Substitutions in a nanobody against the molybdopterin synthase catalytic subunit

The target is the catalytic subunit of molybdopterin synthase from Actinomycetota, an enzyme of molybdenum cofactor biosynthesis.

Target sequence: MSAVKRAAVVDEPLDAASHSALVEGPGLGAVVTFCGVVRNHDQDRHVVRLDYEAHPTAETVLRRLVEDCLTRHPADAVAVSHRYGSLTVGDPAFVVAVSSAHRREAFDCAEAIVEVVKTELPMWKHQTFGDGTSEWVASA

Starting nanobody: EVQLQASGGGLVQAGGSLRLSCAASRSLDDILVAGWYRQAPGKQRELVASINFYGSTNYPDSVKGRFAISRDNAENTVYLQMNSLKPEDTAVYYCNTLWTGGENFWGQGTQVTVSS

A model of the two together, with the target as the first chain:
Amino acid sequence: MSAVKRAAVVDEPLDAASHSALVEGPGLGAVVTFCGVVRNHDQDRHVVRLDYEAHPTAETVLRRLVEDCLTRHPADAVAVSHRYGSLTVGDPAFVVAVSSAHRREAFDCAEAIVEVVKTELPMWKHQTFGDGTSEWVASA
Amino acid sequence: EVQLQASGGGLVQAGGSLRLSCAASRSLDDILVAGWYRQAPGKQRELVASINFYGSTNYPDSVKGRFAISRDNAENTVYLQMNSLKPEDTAVYYCNTLWTGGENFWGQGTQVTVSS
Repeated sequence: MSAVKRAAVVDEPLDAASHSALVEGPGLGAVVTFCGVVRNHDQDRHVVRLDYEAHPTAETVLRRLVEDCLTRHPADAVAVSHRYGSLTVGDPAFVVAVSSAHRREAFDCAEAIVEVVKTELPMWKHQTFGDGTSEWVASA
Repeated sequence: EVQLQASGGGLVQAGGSLRLSCAASRSLDDILVAGWYRQAPGKQRELVASINFYGSTNYPDSVKGRFAISRDNAENTVYLQMNSLKPEDTAVYYCNTLWTGGENFWGQGTQVTVSS
């Protein structure tokens, strides 16, 4: 019934392989997985720490966004998570896995989810740089 | 579009106080985080105070205990109370707000000059 196997905003480490496993199944020939990881640079500045914060509605909004994407870009199963809290370089912040019978459907749905989450999920982040300064930015 | 009007800067002797105001053209109900940044000539812009959706505040060590950020949702205004000012606090101060929907807005700067 529900293609959405997971839509979570959590403060625990994310694992891309576990998300791919949630959407696998017989007859599903395509699995697309996206993993957004913390980088060591942003606009030529060295990032040493990244702290995500989430609005209380973030998980409810995430589920709605994923369901809306599935209406426009049908796929067979989807698992999505965004992490909040303190992250370091290389930590996965955002994972999307999408499965379908054929690859076009999986790519289209995955791309739609990634883009809408980056623009509409009510999360923000505090970046701390190597020189000790910091700034707040939108989650994208 | 949100317009931010920053005011309250000026010249003050070391040890003195100033209060900066940042008036927003939209209700603060949807604000995710508001912050004050400063930039002195030849230096990187740095965050000196922030207040998030939950009312939690953050300050770097250089100003902690001397600066206090607050907001008044009835007046749509964010404040920065600056006490025990030092010549090193001399800079242009900018307010910044992040909103639901991912929008990021900056006010025009207000000059703070601390003389010895």

The target site includes the strand residues Trp124 and Trp136, with loop residues such as His55, Pro56 and Pro122. The nanobody meets it with both its framework and its binding loops, CDR1, CDR2 and CDR3. Numbering runs sequentially along each chain and follows no antibody scheme.

All structures and binding changes here are computed predictions, not measurements. Each variant is built from and compared with the reference, meaning the best design so far.

Should I expect N52Y to leave binding intact, or change it?

Prediction: Change it, much for the worse. In CDR2, Asn52 hydrogen-bonds to the target's Glu53. With tyrosine there, the nanobody cannot be placed reliably, perhaps because the ring is too large for a space suited to a short amide.

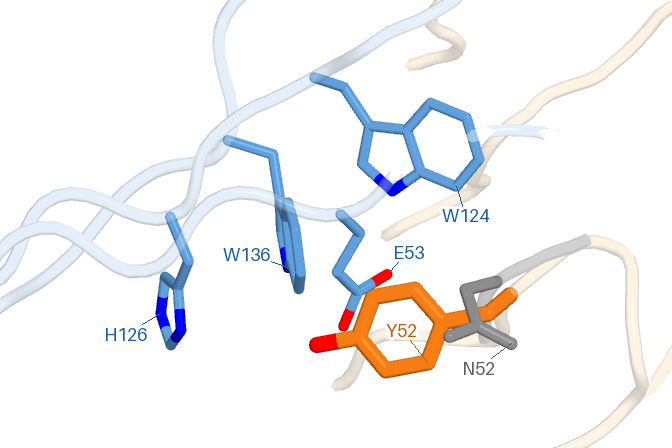
N52Y laid onto the reference pose, with the old side chain gray, the new one orange, and target Glu53, Trp124, His126 and Trp136 blue. Here and below, any dashes link polar atoms that lie close in one sampled model; some don't hold up in repeat predictions, and the text doesn't count them.

Should N58D with L98I and T100Y be considered a gain-of-binding variant?

Prediction: Yes, it gains binding. In CDR3, Thr100 has no stable partner, whereas Tyr100 lies against target His55 and Pro122 and hydrogen-bonds to Thr57, as suits a long ring with a polar tip. Ile98 keeps leucine's contacts with target Trp136 and Val137 and adds Ala138. In CDR2, position 58 only grazes target His126 either way, while Tyr54 gains contact with target Trp124. No single substitution can take the credit, and all three enter the reference.

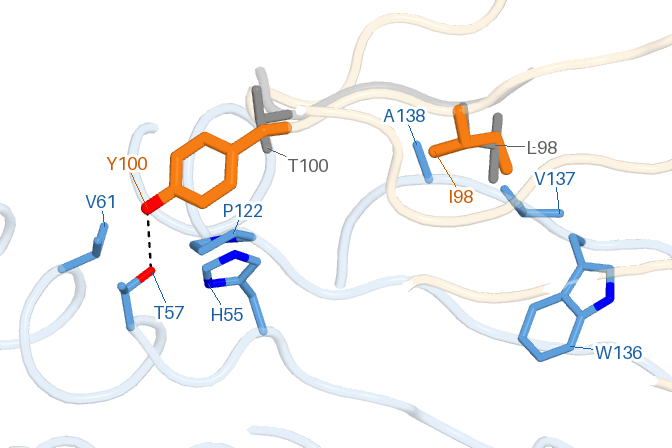
L98I and T100Y with target His55, Thr57, Pro122, Trp136, Val137 and Ala138.

Is L32N predicted to strengthen or weaken binding?

Prediction: Neither; binding stays about the same, and Leu32 is kept. This CDR1 leucine touches target His55 and Trp124, and asparagine retains only Trp124. Elsewhere, the nanobody's Asn52 settles against target Glu53 while its Tyr54 leaves Trp124. The position apparently does not require a hydrophobic side chain.

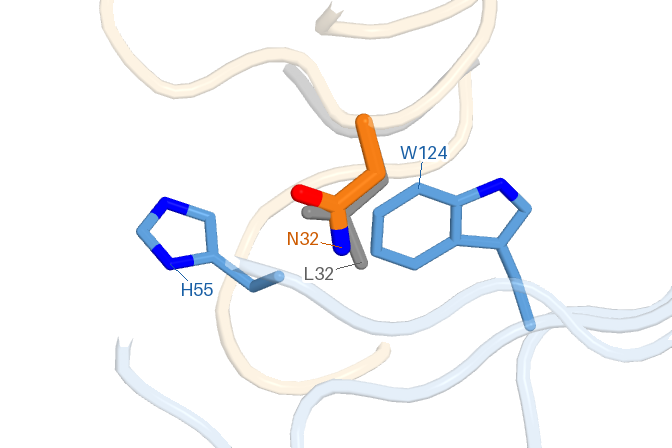
L32N beside target His55 and Trp124.

Does the I98W variant still hold onto the target as well as before?

Prediction: No, it holds on far less well. Ile98 rests against the target strand from Trp136 to Ala138, and tryptophan yields no dependable model of the complex. Its double ring is probably too bulky here.

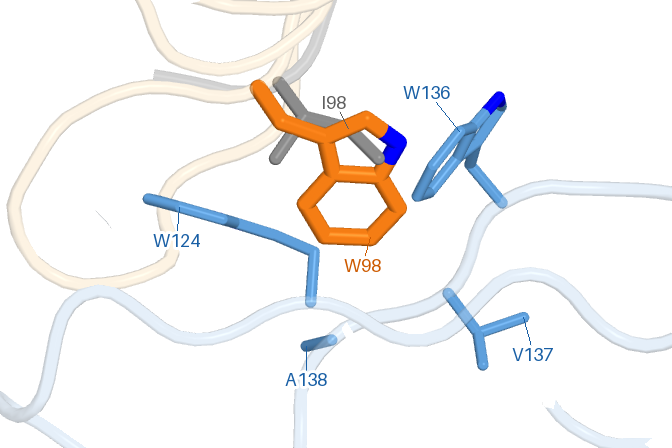
I98W with target Trp124, Trp136, Val137 and Ala138.

Should I expect V33I to preserve binding, or change it?

Prediction: Change it, greatly for the worse. Valine and isoleucine at this CDR1 position both touch target Trp124 and Trp136, so the contacts do not explain the loss. The two rings may leave no room for an extra carbon.

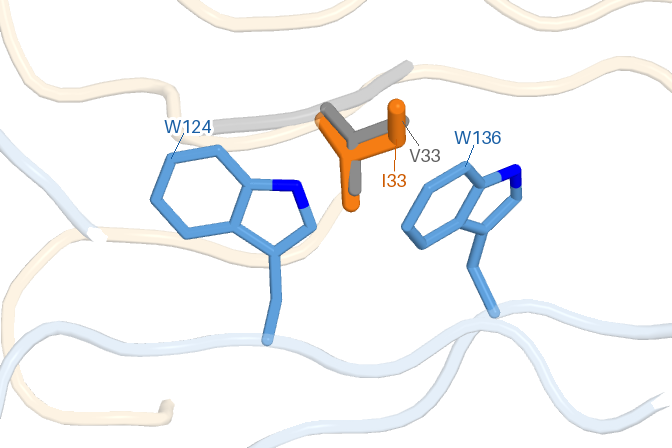
V33I beside target Trp124 and Trp136.

Does I98M count as a gain-of-binding variant?

Prediction: No, it loses a great deal of binding. Where Ile98 meets target Trp136, Val137 and Ala138, methionine leaves the binding arrangement uncertain. Both are hydrophobic, so isoleucine's compact, branched shape may matter more than greasiness alone.

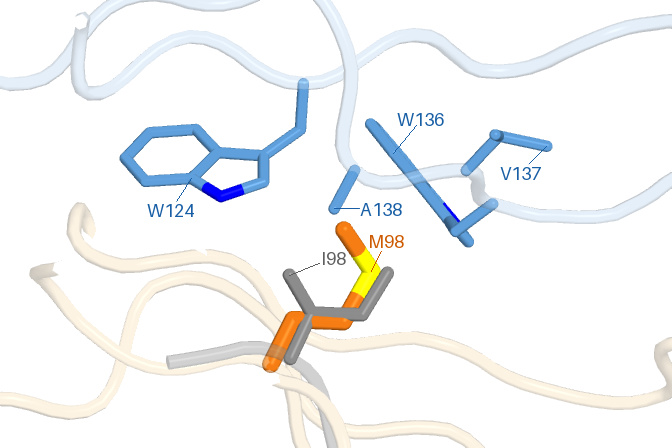
I98M with target Trp124, Trp136, Val137 and Ala138.

Is L32F expected to strengthen or weaken binding?

Prediction: Weaken it sharply. Leu32 sits against target His55 and Trp124, but the phenylalanine variant cannot be positioned with confidence. Since asparagine, close to leucine in size, is tolerated, the likely problem is the larger, rigid ring.

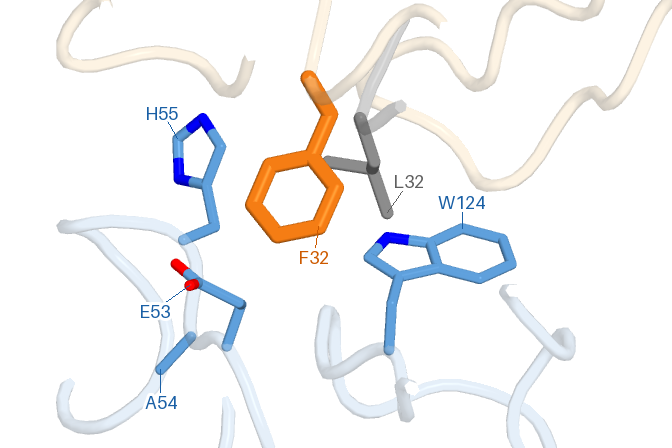
L32F with target Glu53, Ala54, His55 and Trp124.

Does the G102Q variant hold onto the target as well as the reference does?

Prediction: Yes, and even better. Gly102 in CDR3 merely brushes target Ala138. Glutamine rests against Thr119, Glu120 and Ala138 and hydrogen-bonds to the backbone of Leu121. Its length and amide tip appear to engage a stretch of the target that glycine leaves unused. G102Q joins the reference.

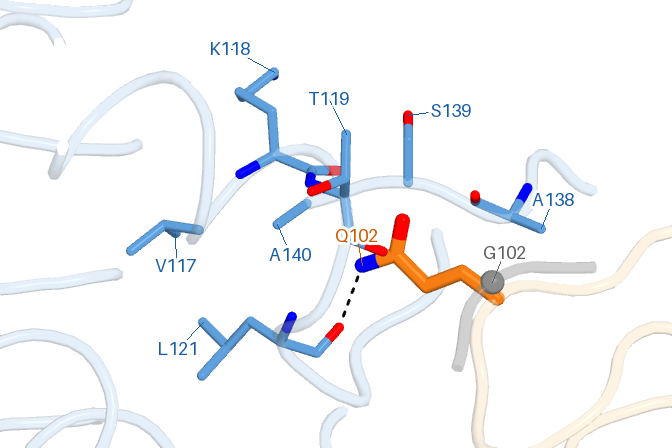
G102Q with target Thr119, Leu121, Ala138 and Ser139.

Should I expect I98L, Y100T and Q102G together to leave binding intact, or change it?

Prediction: Change it, much for the worse. This restores the starting CDR3. Leu98 loses target Ala138, Thr100 only skims target His55, and Gly102 keeps just a faint touch on Ala138. Asp58 remains, so N58D alone cannot account for the predicted gains.

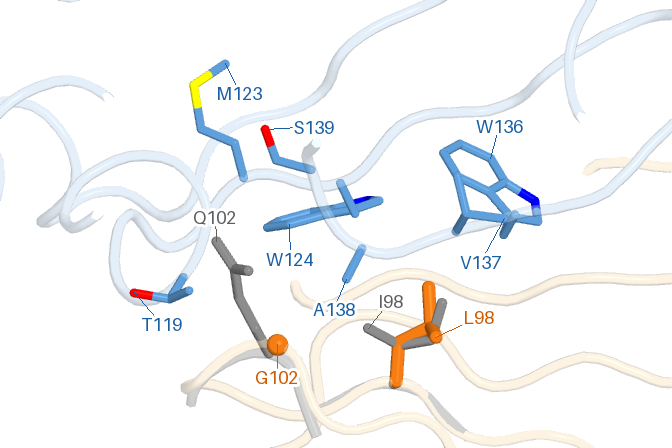
Q102G and I98L with target Thr119, Met123, Trp136, Val137 and Ala138.

Should N52G with Y54F and I98V be considered a gain-of-binding variant?

Prediction: No, it loses binding heavily, and no trustworthy complex emerges. Glycine removes the amide that bonds to target Glu53. Phenylalanine lacks the hydroxyl that probably links Tyr54 to the backbone of target Ala54, and valine offers less surface to the Trp136 strand. Any of these could contribute.

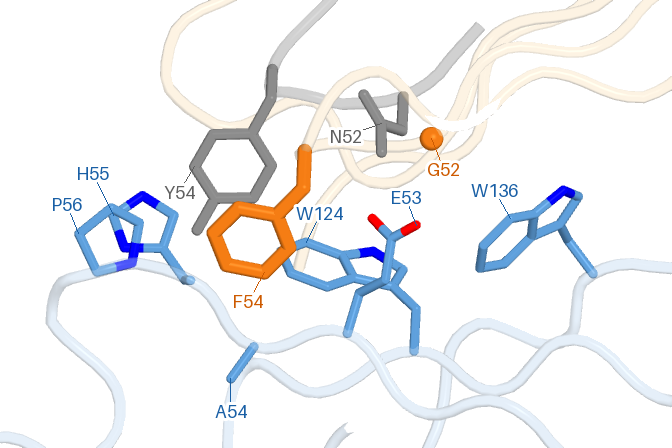
Y54F and N52G with target Glu53, Ala54, His55, Pro56, Trp124 and Trp136.

Is F53R predicted to strengthen or weaken binding?

Prediction: Weaken it severely. Phe53 in CDR2 nestles among the rings of target His55, Pro56 and Trp124. With arginine, the nanobody's placement is unresolved. A flexible, charged chain is plausibly a poor replacement for a flat, nonpolar face.

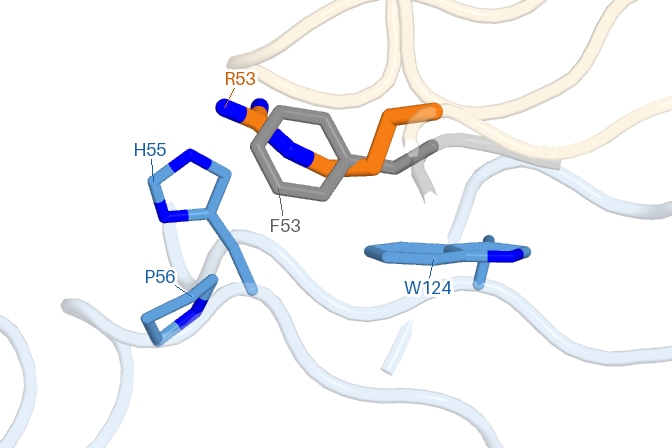
F53R laid onto the reference pose, with target His55, Pro56 and Trp124.

With N52T, Y100T and Q102G, does the nanobody hold on as well as before?

Prediction: No, it holds on far less well. Thr52 touches target Glu53 and Trp136 but lacks asparagine's hydrogen bond. Thr100 and Gly102 give up the bonds to target Thr57 and Leu121, along with most of the surrounding contact. The blame cannot be divided, but keeping Ile98 does not offset these changes.

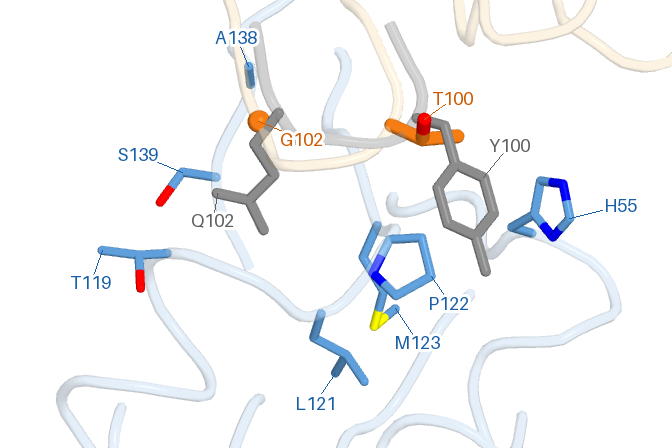
Q102G and Y100T with target His55, Thr119, Leu121, Pro122 and Ala138.

With Gln102 now in the reference, should I expect V33I to leave binding intact, or change it?

Prediction: Change it, for the worse. Ile33 again keeps valine's partners, target Trp124 and Trp136, and Gln102 even gains a hydrogen bond to the backbone of target Met123. The contacts offer no explanation, though a loss in both backgrounds suggests a close fit around valine.

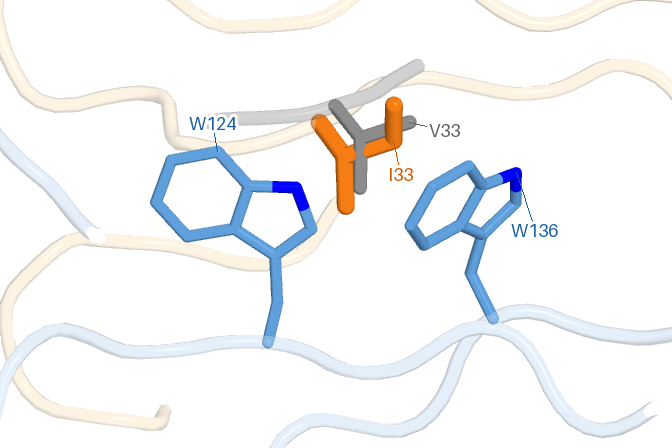
V33I with target Trp124 and Trp136.

Is I98L with Y100L and Q102L a gain-of-binding variant?

Prediction: No, it loses binding. Leu98 keeps target Ala138 but trades Trp136 and Val137 for Trp124. Leu100 retains only target His55, Leu102 retains only target Glu120, and the nanobody's Leu32 slips off His55. Leucine side chains cannot make the hydrogen bonds of tyrosine and glutamine. Still, the loss is milder than with the starting CDR3, which also has Leu98, so nonpolar contact at 100 or 102 may partly compensate.

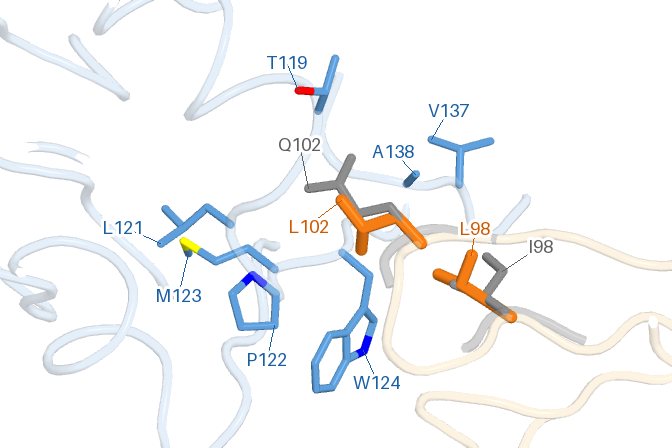
Q102L and I98L with target Thr119, Leu121, Trp124, Val137 and Ala138.

Is G101S predicted to strengthen or weaken binding?

Prediction: Strengthen it, and G101S is carried forward. This CDR3 position hardly reaches target Thr119 as either glycine or serine, so its own contacts do not explain the gain. Neighbouring Gln102 adds a hydrogen bond to the backbone of target Met123, although that bond also appears with the unfavorable V33I. Serine, being less flexible than glycine, may steady the loop.

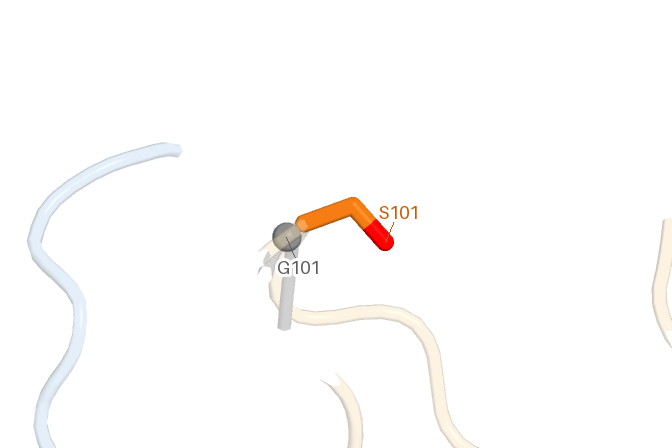
G101S in close-up, with no target residue near enough to be drawn.

The best design overall carries N58D, L98I, T100Y, G101S and G102Q. It is predicted to bind far better than the starting nanobody, and its interface is modelled with confidence.

Final sequence: EVQLQASGGGLVQAGGSLRLSCAASRSLDDILVAGWYRQAPGKQRELVASINFYGSTDYPDSVKGRFAISRDNAENTVYLQMNSLKPEDTAVYYCNTIWYSQENFWGQGTQVTVSS

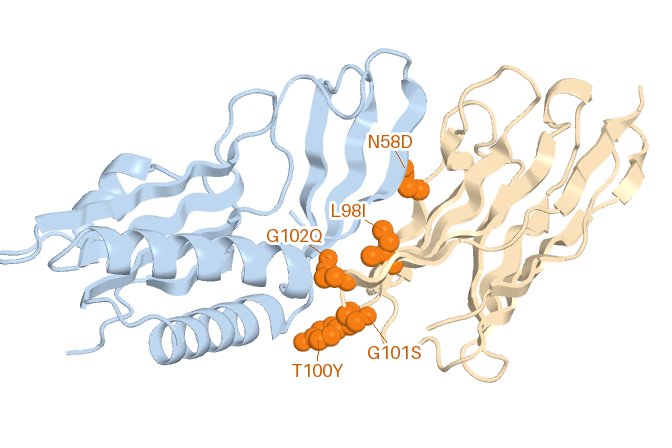
The whole final complex, with the target pale blue, the nanobody pale orange and the side chains that differ from the start as orange spheres.

What does this target want from a binder?

The predictions favor closely fitted side chains around its two tryptophans. The nanobody's Leu32, Val33, Phe53 and Tyr54 cover target Trp124, while its Val33, Leu47, Ser50 and Ile98 surround target Trp136. Framework Tyr37 bonds to the Trp136 backbone and Glu46 meets target Thr133, though these two, like Leu47 and Ser50, are untested.

Within this core, the favored choices are valine at 33, an aromatic ring at 53 and compact, branched isoleucine at 98. Position 52 does best as a small amide bonded to target Glu53, and position 32 accepts leucine or asparagine. Further along CDR3, the predictions favor reach combined with hydrogen bonding: Tyr100 toward target His55, Thr57 and Pro122, and Gln102 toward the target backbone at Leu121, Met123 and Ser139, with Ser101 between them.

The predictions argue against aromatic bulk at 32, 52 or 98, methionine at 98, arginine at 53, even one extra carbon at 33, and combinations that strip the long polar side chains from 100 and 102.